Scientist: The surface this binder covers on YtxJ, a bacillithiol system redox-active protein from Flavobacteriales, combines a phenylalanine-rich helix with a polar patch of arginines and histidines.

The target sequence is MALISFFNRFFAGSSPEQEQGLNWKHLTDVSQLEDIISLSATRRVLLFKHSTRCGISSMVLRQFEQGFSPDEHTDLHFIDLLRYRDVSNAVAERFNIIHQSPQVLVIENGSCVLHASHHQILEMSLG

The starting 74-residue minibinder is QSLMDRFEKMFERYLSKTELDKLSAEELKKRKRKFTQAYKDYLGKVETEEEEDIIEEFYDFFMYIMNELIRERQ

Predicted complex (target, then binder):
């Protein structure tokens, strides 16, 4: 896609070479949401919605991974929007957050305590 | 050409760096308004949620870049 090349020109000087991959657990079924809610009683749960066919979404994900170091009490969950739209819709309904792509939601004690979409994901203060 | 291909070509033309370097803040604001109208027109024609997501992602990126350029030139 020409957009990825264009996007890279605007963010020239960023390099993902120092990044190690984050440990994403993939959400593939709506029933996993109740497990997420239960887990969030004692842990910080981060949900990342990503469209694998969109270059902007891929760039945001790579930049997020470059700048984010989760602590030991944070669990990372990934939603592939191309394959699992039903999971994404269930997330939006359950937490009452309008769907956008890409989008991050942080869940604590069964509630969404922070969310951001698009380029704003890169402006979040998560540590 | 598909609807999405036409949208992407328009987006690329509107974000041509060689053209953007020549525009004043007021000309950039006018370009923002034109692209916003085109975005609304395309959003009304797309048929899938995936297409909507893509159109909205392009729009957010466009607005981010244009706003940064306008701020820089004021």
């Amino acid at each position: 896609m020409a957009l990825i090349s264009f996007f890279n020109r605007f963010f020239a000087g960023s390099s993902p070479e120092q990044e190690q991959g984050l440990n994403w657990k993939h959400l593939t079924d709506v029933s996993q949401l109740e497990d997420i809610i239960s887990l969030s009683a004692t842990r910080r749960v981060l949900l990342f919605k990503h469209s694998t066919r969109c270059g902007i979404s891929s760039m945001v994900l790579r930049q997020f991974e470059q700048g984010f170091s989760p602590d030991e009490h944070t669990d990372l969950h990934f939603i592939d929007l191309l394959r699992y739209r039903d999971v994404s819709n269930a997330v939006a309904e359950r937490f009452n957050i309008i769907h956008q792509s890409p989008q991050v939601l942080v869940i604590e004690n069964g509630s969404c305590v922070l969310h951001a979409s698009h380029h704003q994901i890169l402006e979040m203060s998560l540590g | 050409q598909s609807l999405m291909d036409r949208f992407e070509k328009m987006f690329e033309r509107y974000l041509s760096k060689t053209e953007l370097d020549k525009l004043s803040a007021e000309e950039l604001k006018k370009r923002k308004r034109k692209f916003t109208q085109a975005y609304k027109d395309y959003l009304g024609k797309v048929e899938t949620e995936e297409e909507e997501d893509i159109i909205e992602e392009f729009y957010d990126f466009f607005m981010y870049i244009m706003n940064e350029l306008i701020r820089e030139r004021q």

Colleague: The binder's fourth helix supplies most of the contacts, with help from its first. All the structures and binding effects here are computed, not measured.

Scientist: The first variant changes binder glutamate 57 to tyrosine and aspartate 60 to asparagine. Glu57 rests against target Cys54, Ile56, Ser57 and Pro102, while Asp60 hydrogen-bonds to target His119. Should it bind worse than the starting design?

Colleague: Yes, far worse by prediction, with no dependable pose. A bulky ring may crowd the site, or the histidine may favor a charged partner.

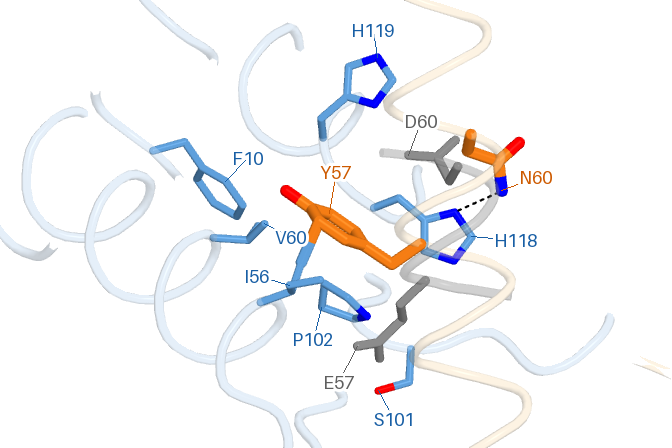
Glutamate 57 to tyrosine and aspartate 60 to asparagine near target Ile56, Pro102 and His119, with old side chains gray, new ones orange and target residues blue. The close-ups each come from a single predicted structure, whose polar contacts are dashed; some don't hold up in repeat predictions, and the text doesn't count them.

Scientist: Take glutamate 50 to aspartate with isoleucine 54 to glutamate. Glu50 forms a salt bridge with target Arg85, and Ile54 has no steady contact. Does predicted affinity rise or fall?

Colleague: It rises, making this variant the incumbent, our best so far. Asp50 keeps the bridge and adds packing on target Leu82, while Glu54 reaches target Cys54. Either substitution could tighten the fit.

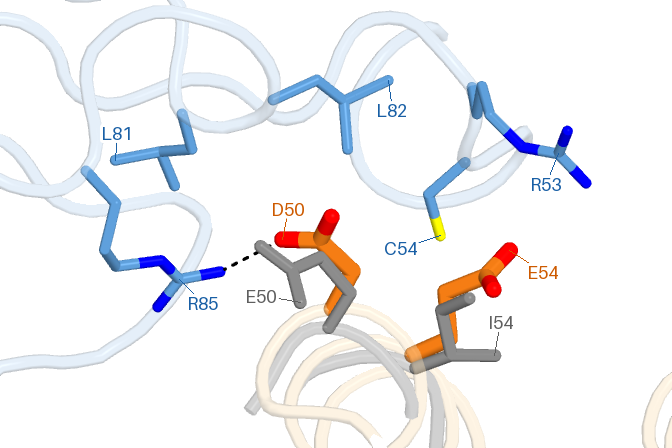
Glutamate 50 to aspartate and isoleucine 54 to glutamate, with target Arg53, Cys54, Leu82 and Arg85.

Scientist: Binder Asp53 pairs with target Arg85 and hydrogen-bonds to His99, and binder Phe58 lies against target Ile56. How is binding affected by aspartate 53 to threonine with phenylalanine 58 to alanine?

Colleague: Very negatively, in the prediction, and no reliable complex emerges. Threonine cannot form a salt bridge and alanine offers little hydrophobic surface, so both losses may matter.

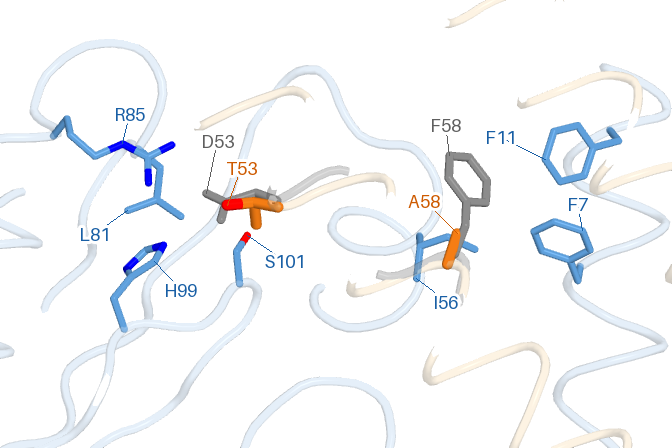
Aspartate 53 to threonine and phenylalanine 58 to alanine, laid onto the incumbent's pose near target Ile56, Arg85 and His99.

Scientist: Classify the effect of glutamate 8 to arginine with glutamate 54 to leucine. In the incumbent, Glu8 has no steady partner and Glu54 touches target Cys54.

Colleague: Predicted binding is greatly decreased, and the placement is uncertain. The starting design accommodates the similar isoleucine at 54, which casts some suspicion on Arg8, though the contacts offer no explanation.

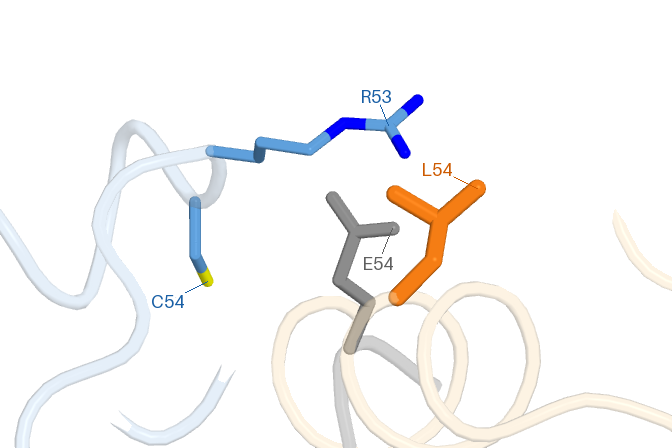
Glutamate 54 to leucine, beside target Arg53 and Cys54.

Scientist: How would glutamate 12 to leucine with tyrosine 64 to serine change the interaction? Glu12 makes no lasting contact, and Tyr64 leans on target His119.

Colleague: It is expected to weaken it. The binder shifts, with Leu12 meeting target Phe11, and Ser64 touching target Leu3 and hydrogen-bonding to His119. These contacts may not make up for losing a broad aromatic face.

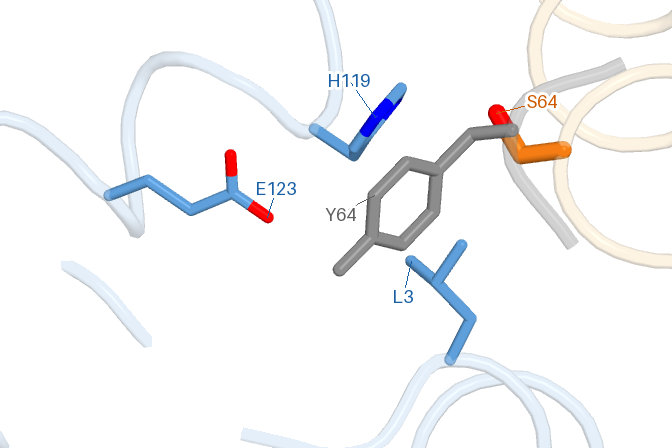
Tyrosine 64 to serine, with target Leu3, His119 and Glu123.

Scientist: Tell me what phenylalanine 11 to tryptophan with phenylalanine 61 to isoleucine does to affinity. Binder Phe11 currently has no steady contact, while Phe61 sits against target Ile56 and His119.

Colleague: It sharply lowers predicted affinity, leaving no trustworthy pose. Branched isoleucine may fill the space poorly compared with a flat ring, or the larger tryptophan may disturb the binder's packing.

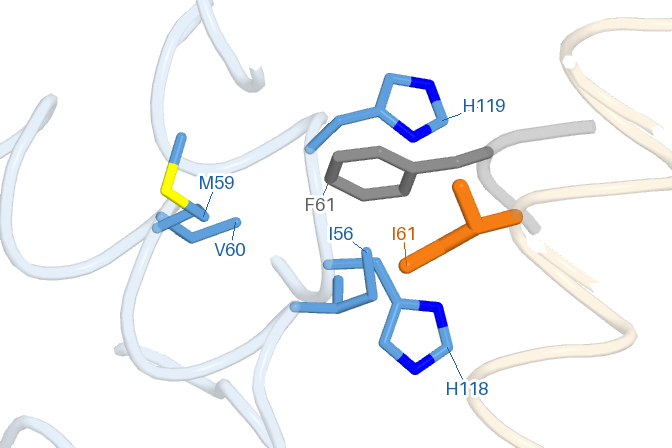
Phenylalanine 61 to isoleucine, near target Ile56, His118 and His119.

Scientist: Consider glutamate 8 to arginine with glutamate 54 to proline, again changing a residue without a partner and one touching target Cys54. Should this bind worse than the incumbent?

Colleague: Yes, much worse by prediction, with no settled arrangement. Proline tends to break helices, but both variants carrying Arg8 fare badly, so proline cannot be singled out.

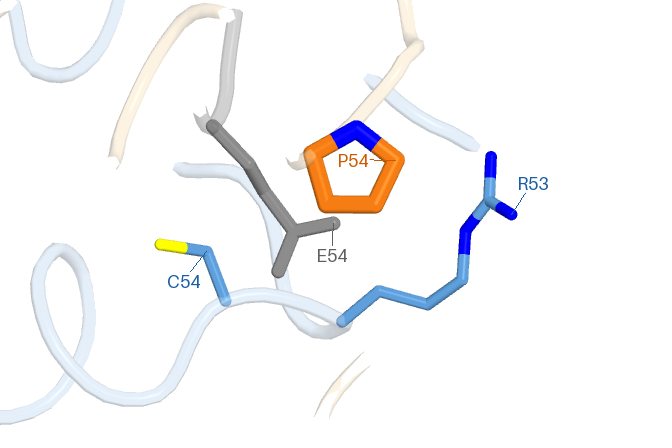
Glutamate 54 to proline, beside target Arg53 and Cys54.

Scientist: Does glutamate 12 to arginine with glutamate 57 to lysine gain or lose affinity? Glu12 is unengaged, while Glu57 touches target Cys54 and Pro102 and hydrogen-bonds to Ser101.

Colleague: It is predicted to lose a great deal, and the binder cannot be placed with confidence. Two charge reversals probably suit this arginine-bearing surface poorly, and lysine may also be too long.

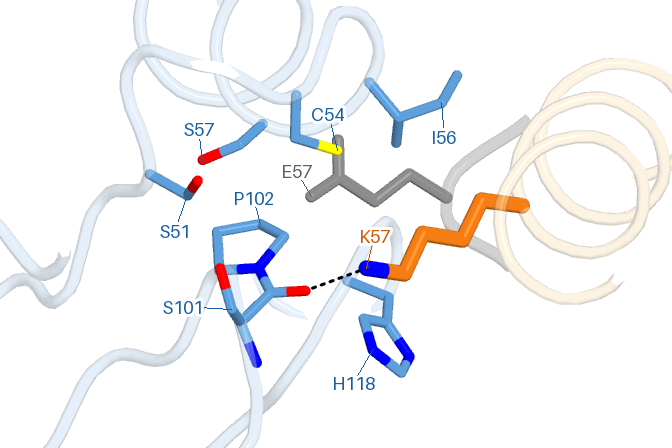
Glutamate 57 to lysine, among target Cys54, Ile56, Ser101 and Pro102.

Scientist: How is binding affected by glutamate 12 to alanine with aspartate 60 to glutamate? Glu12 still lacks a partner, and Asp60 touches target His118 and hydrogen-bonds to His119.

Colleague: Hardly at all, by prediction, so the incumbent stays. Ala12 makes no steady contact, and Glu60 keeps His118 but loses the hydrogen bond. Binder Glu56 gains one to target Gln100, which may compensate.

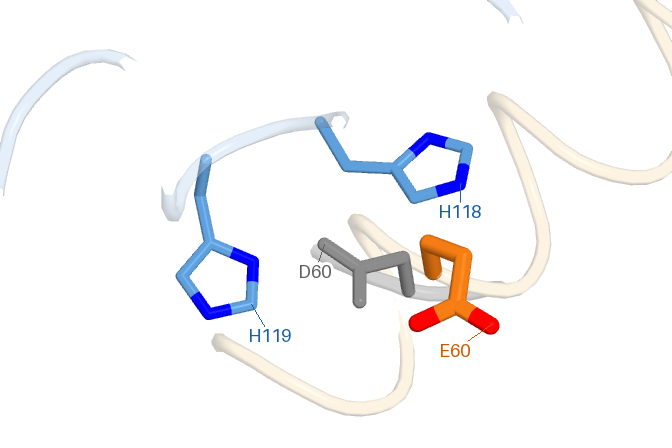
Aspartate 60 to glutamate, with target His118 and His119.

Scientist: Classify lysine 17 to glutamate with tyrosine 64 to phenylalanine. Lys17, in the second helix, has no steady contact, and Tyr64 rests on target His119.

Colleague: Predicted binding is increased, and this becomes the incumbent. Glu17 forms a salt bridge with target Arg9, hydrogen-bonds to Ser5 and touches Phe6. Phe64 keeps His119 and adds target Phe10 and Phe11. Complementary charge and a more hydrophobic ring could both help.

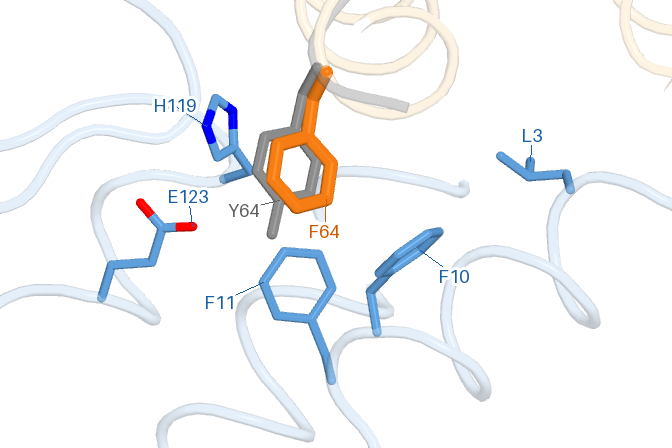
Tyrosine 64 to phenylalanine, with target Phe10, Phe11 and His119.

Scientist: How would leucine 15 to aspartate with glutamate 57 to asparagine change the interaction? Leu15 lies against target Phe6, while Glu57 contacts target Cys54, Ile56 and Pro102 and hydrogen-bonds to the backbone of target Ser57.

Colleague: It would weaken it greatly, according to the prediction. The binder moves, with Asp15 hydrogen-bonding to the backbone of target Ala2 and Leu3, and Asn57 touching His118 instead. Binder Glu17 also leaves Phe6. Putting a charge in place of leucine may dislodge that hydrophobic contact, though asparagine could contribute.

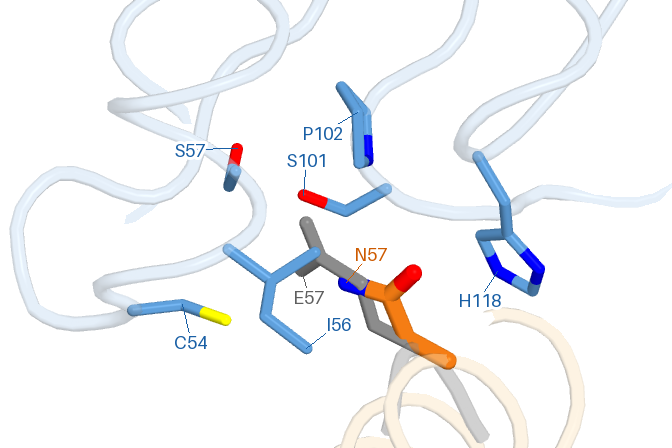
Glutamate 57 to asparagine, near target Cys54, Ile56, Pro102 and His118.

Scientist: What does glutamate 51 to aspartate with glutamate 57 to serine do to affinity? Glu51 has no steady partner, and Glu57 has the contacts just described.

Colleague: It raises predicted affinity, giving a new incumbent. Asp51 forms a salt bridge with target Arg53, which also gains a hydrogen bond from the backbone of binder Asp50. Binder Ser57 touches only target Ile56. Its small size may let the helix settle closer, or the new bridge may account for the gain.

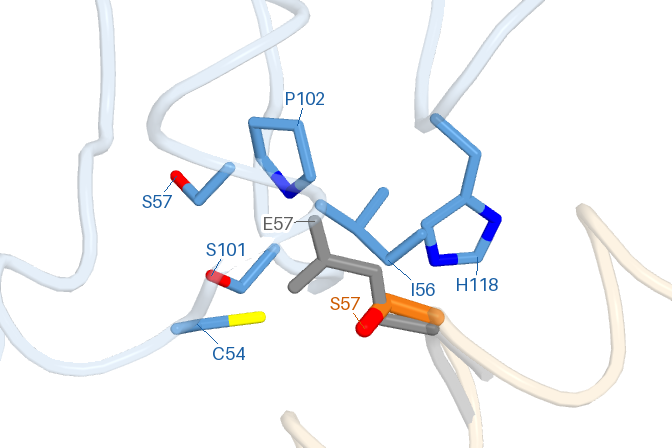
Glutamate 57 to serine, near target Cys54, Ile56 and Pro102.

Scientist: Binder Glu12 now hydrogen-bonds to the backbone of target Ala2, and Glu54 pairs with target Arg53 while touching Cys54. Should glutamate 12 to phenylalanine with glutamate 54 to lysine bind worse than the incumbent?

Colleague: Yes, it is predicted to be worse. The pose shifts as Phe12 meets target Phe10 and Phe11, and binder Leu15 trades target Phe6 for Phe7. Lys54 keeps Cys54 but swaps the salt bridge for a hydrogen bond to the Arg53 backbone. The lost charge pairing and the rearrangement are both plausible costs.

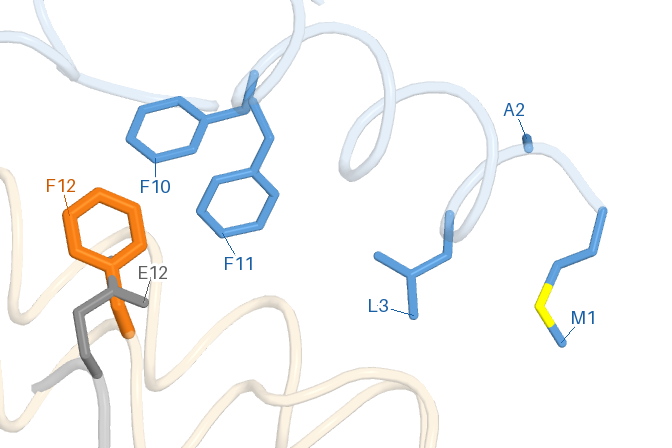
Glutamate 12 to phenylalanine, with target Ala2, Leu3, Phe10 and Phe11.

Scientist: Does aspartate 53 to tyrosine with phenylalanine 58 to asparagine gain or lose affinity? Asp53 engages target Arg85, His99 and Ser101, and Phe58 covers target Leu3 and Ile56.

Colleague: It loses heavily in the prediction. In a displaced pose, Tyr53 retains only packing on His99, and Asn58 just grazes Ile56. As with threonine and alanine here, removing the acid and the hydrophobic ring together seems costly.

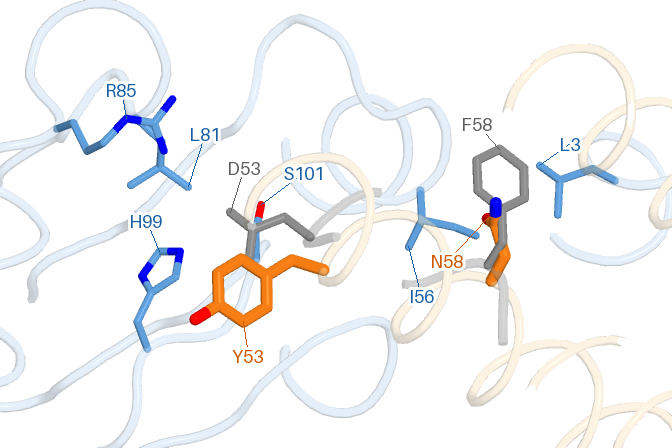
Aspartate 53 to tyrosine and phenylalanine 58 to asparagine, with target Leu3, Ile56, Arg85 and His99.

Scientist: How is binding affected by phenylalanine 58 to tryptophan with phenylalanine 64 to histidine? Phe58 touches target Leu3 and Ile56, and Phe64 touches target Phe10, Phe11 and His119.

Colleague: Negatively, by prediction. Trp58 keeps both partners, but His64 loses Phe10, although binder Leu69 picks it up. Binder Glu12 also loses its hydrogen bond. A smaller, more polar ring probably suits this patch less well, though tryptophan's bulk may share the blame.

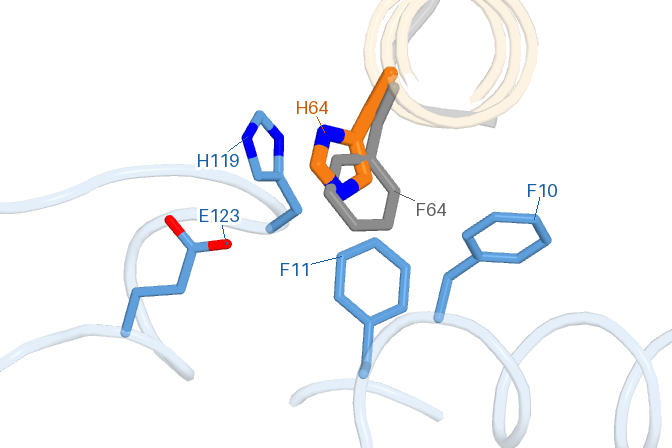
Phenylalanine 64 to histidine, with target Phe10, Phe11 and His119.

Scientist: Classify glutamate 49 to aspartate with glutamate 68 to lysine. Glu49 rests against target Arg85, and Glu68 against target Phe10.

Colleague: Predicted binding is essentially unchanged, so the incumbent stays. Asp49 only brushes Arg85, while Lys68 still lies on Phe10, perhaps because its hydrocarbon stem serves as well as glutamate's.

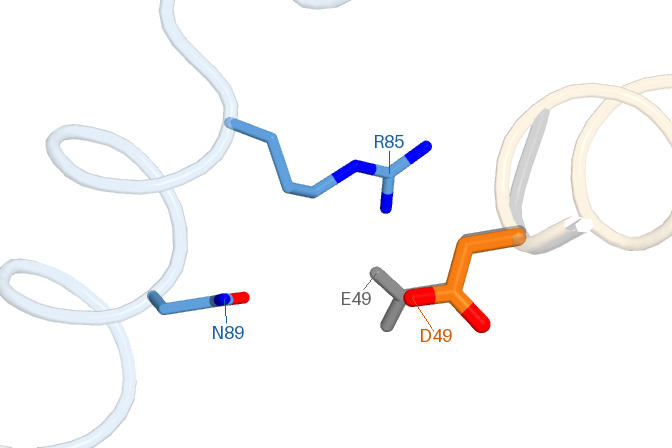
Glutamate 49 to aspartate, near target Arg85 and Asn89.

Scientist: Which design is best overall?

Colleague: The one carrying Glu17, Asp50, Asp51, Glu54, Ser57 and Phe64. It is predicted to bind far better than the start, with a confidently modelled interface.

Its sequence is QSLMDRFEKMFERYLSETELDKLSAEELKKRKRKFTQAYKDYLGKVETEDDEDEIESFYDFFMFIMNELIRERQ

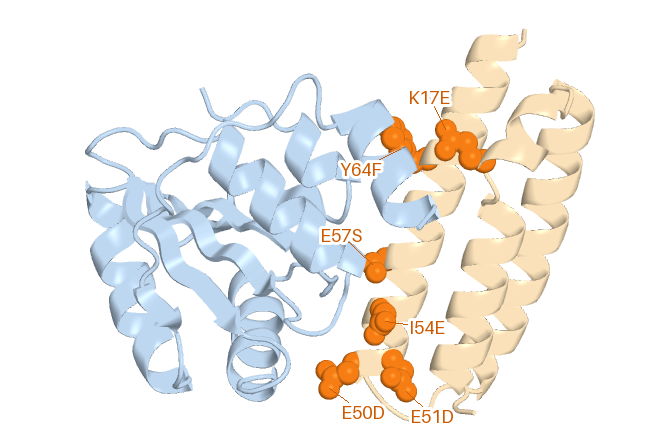
The final complex, with the target pale blue, the binder pale orange and side chains that differ from the start as orange spheres.

Scientist: So what does this target want from a binder?

Colleague: The predictions favor acids facing its arginines: binder Asp50 and Asp53 at Arg85, Asp51 and Glu54 at Arg53, and Glu17 and Glu72 toward Arg9. Either acid seems acceptable at binder position 60, beside the histidines. They also favor phenylalanines at binder positions 58, 61 and 64, plus Leu15, to cover target Ile56 and the hydrophobic helix bearing Leu3, Phe6, Phe7, Phe10 and Phe11. Serine suits binder position 57, while 49 and 68 appear tolerant.

Because the substitutions come in pairs, their individual effects remain inferences. Still, the predictions argue against positive charge at binder positions 8, 54 or 57, bulk at 57, losing the acid at 53, and small or polar replacements for the hydrophobic residues.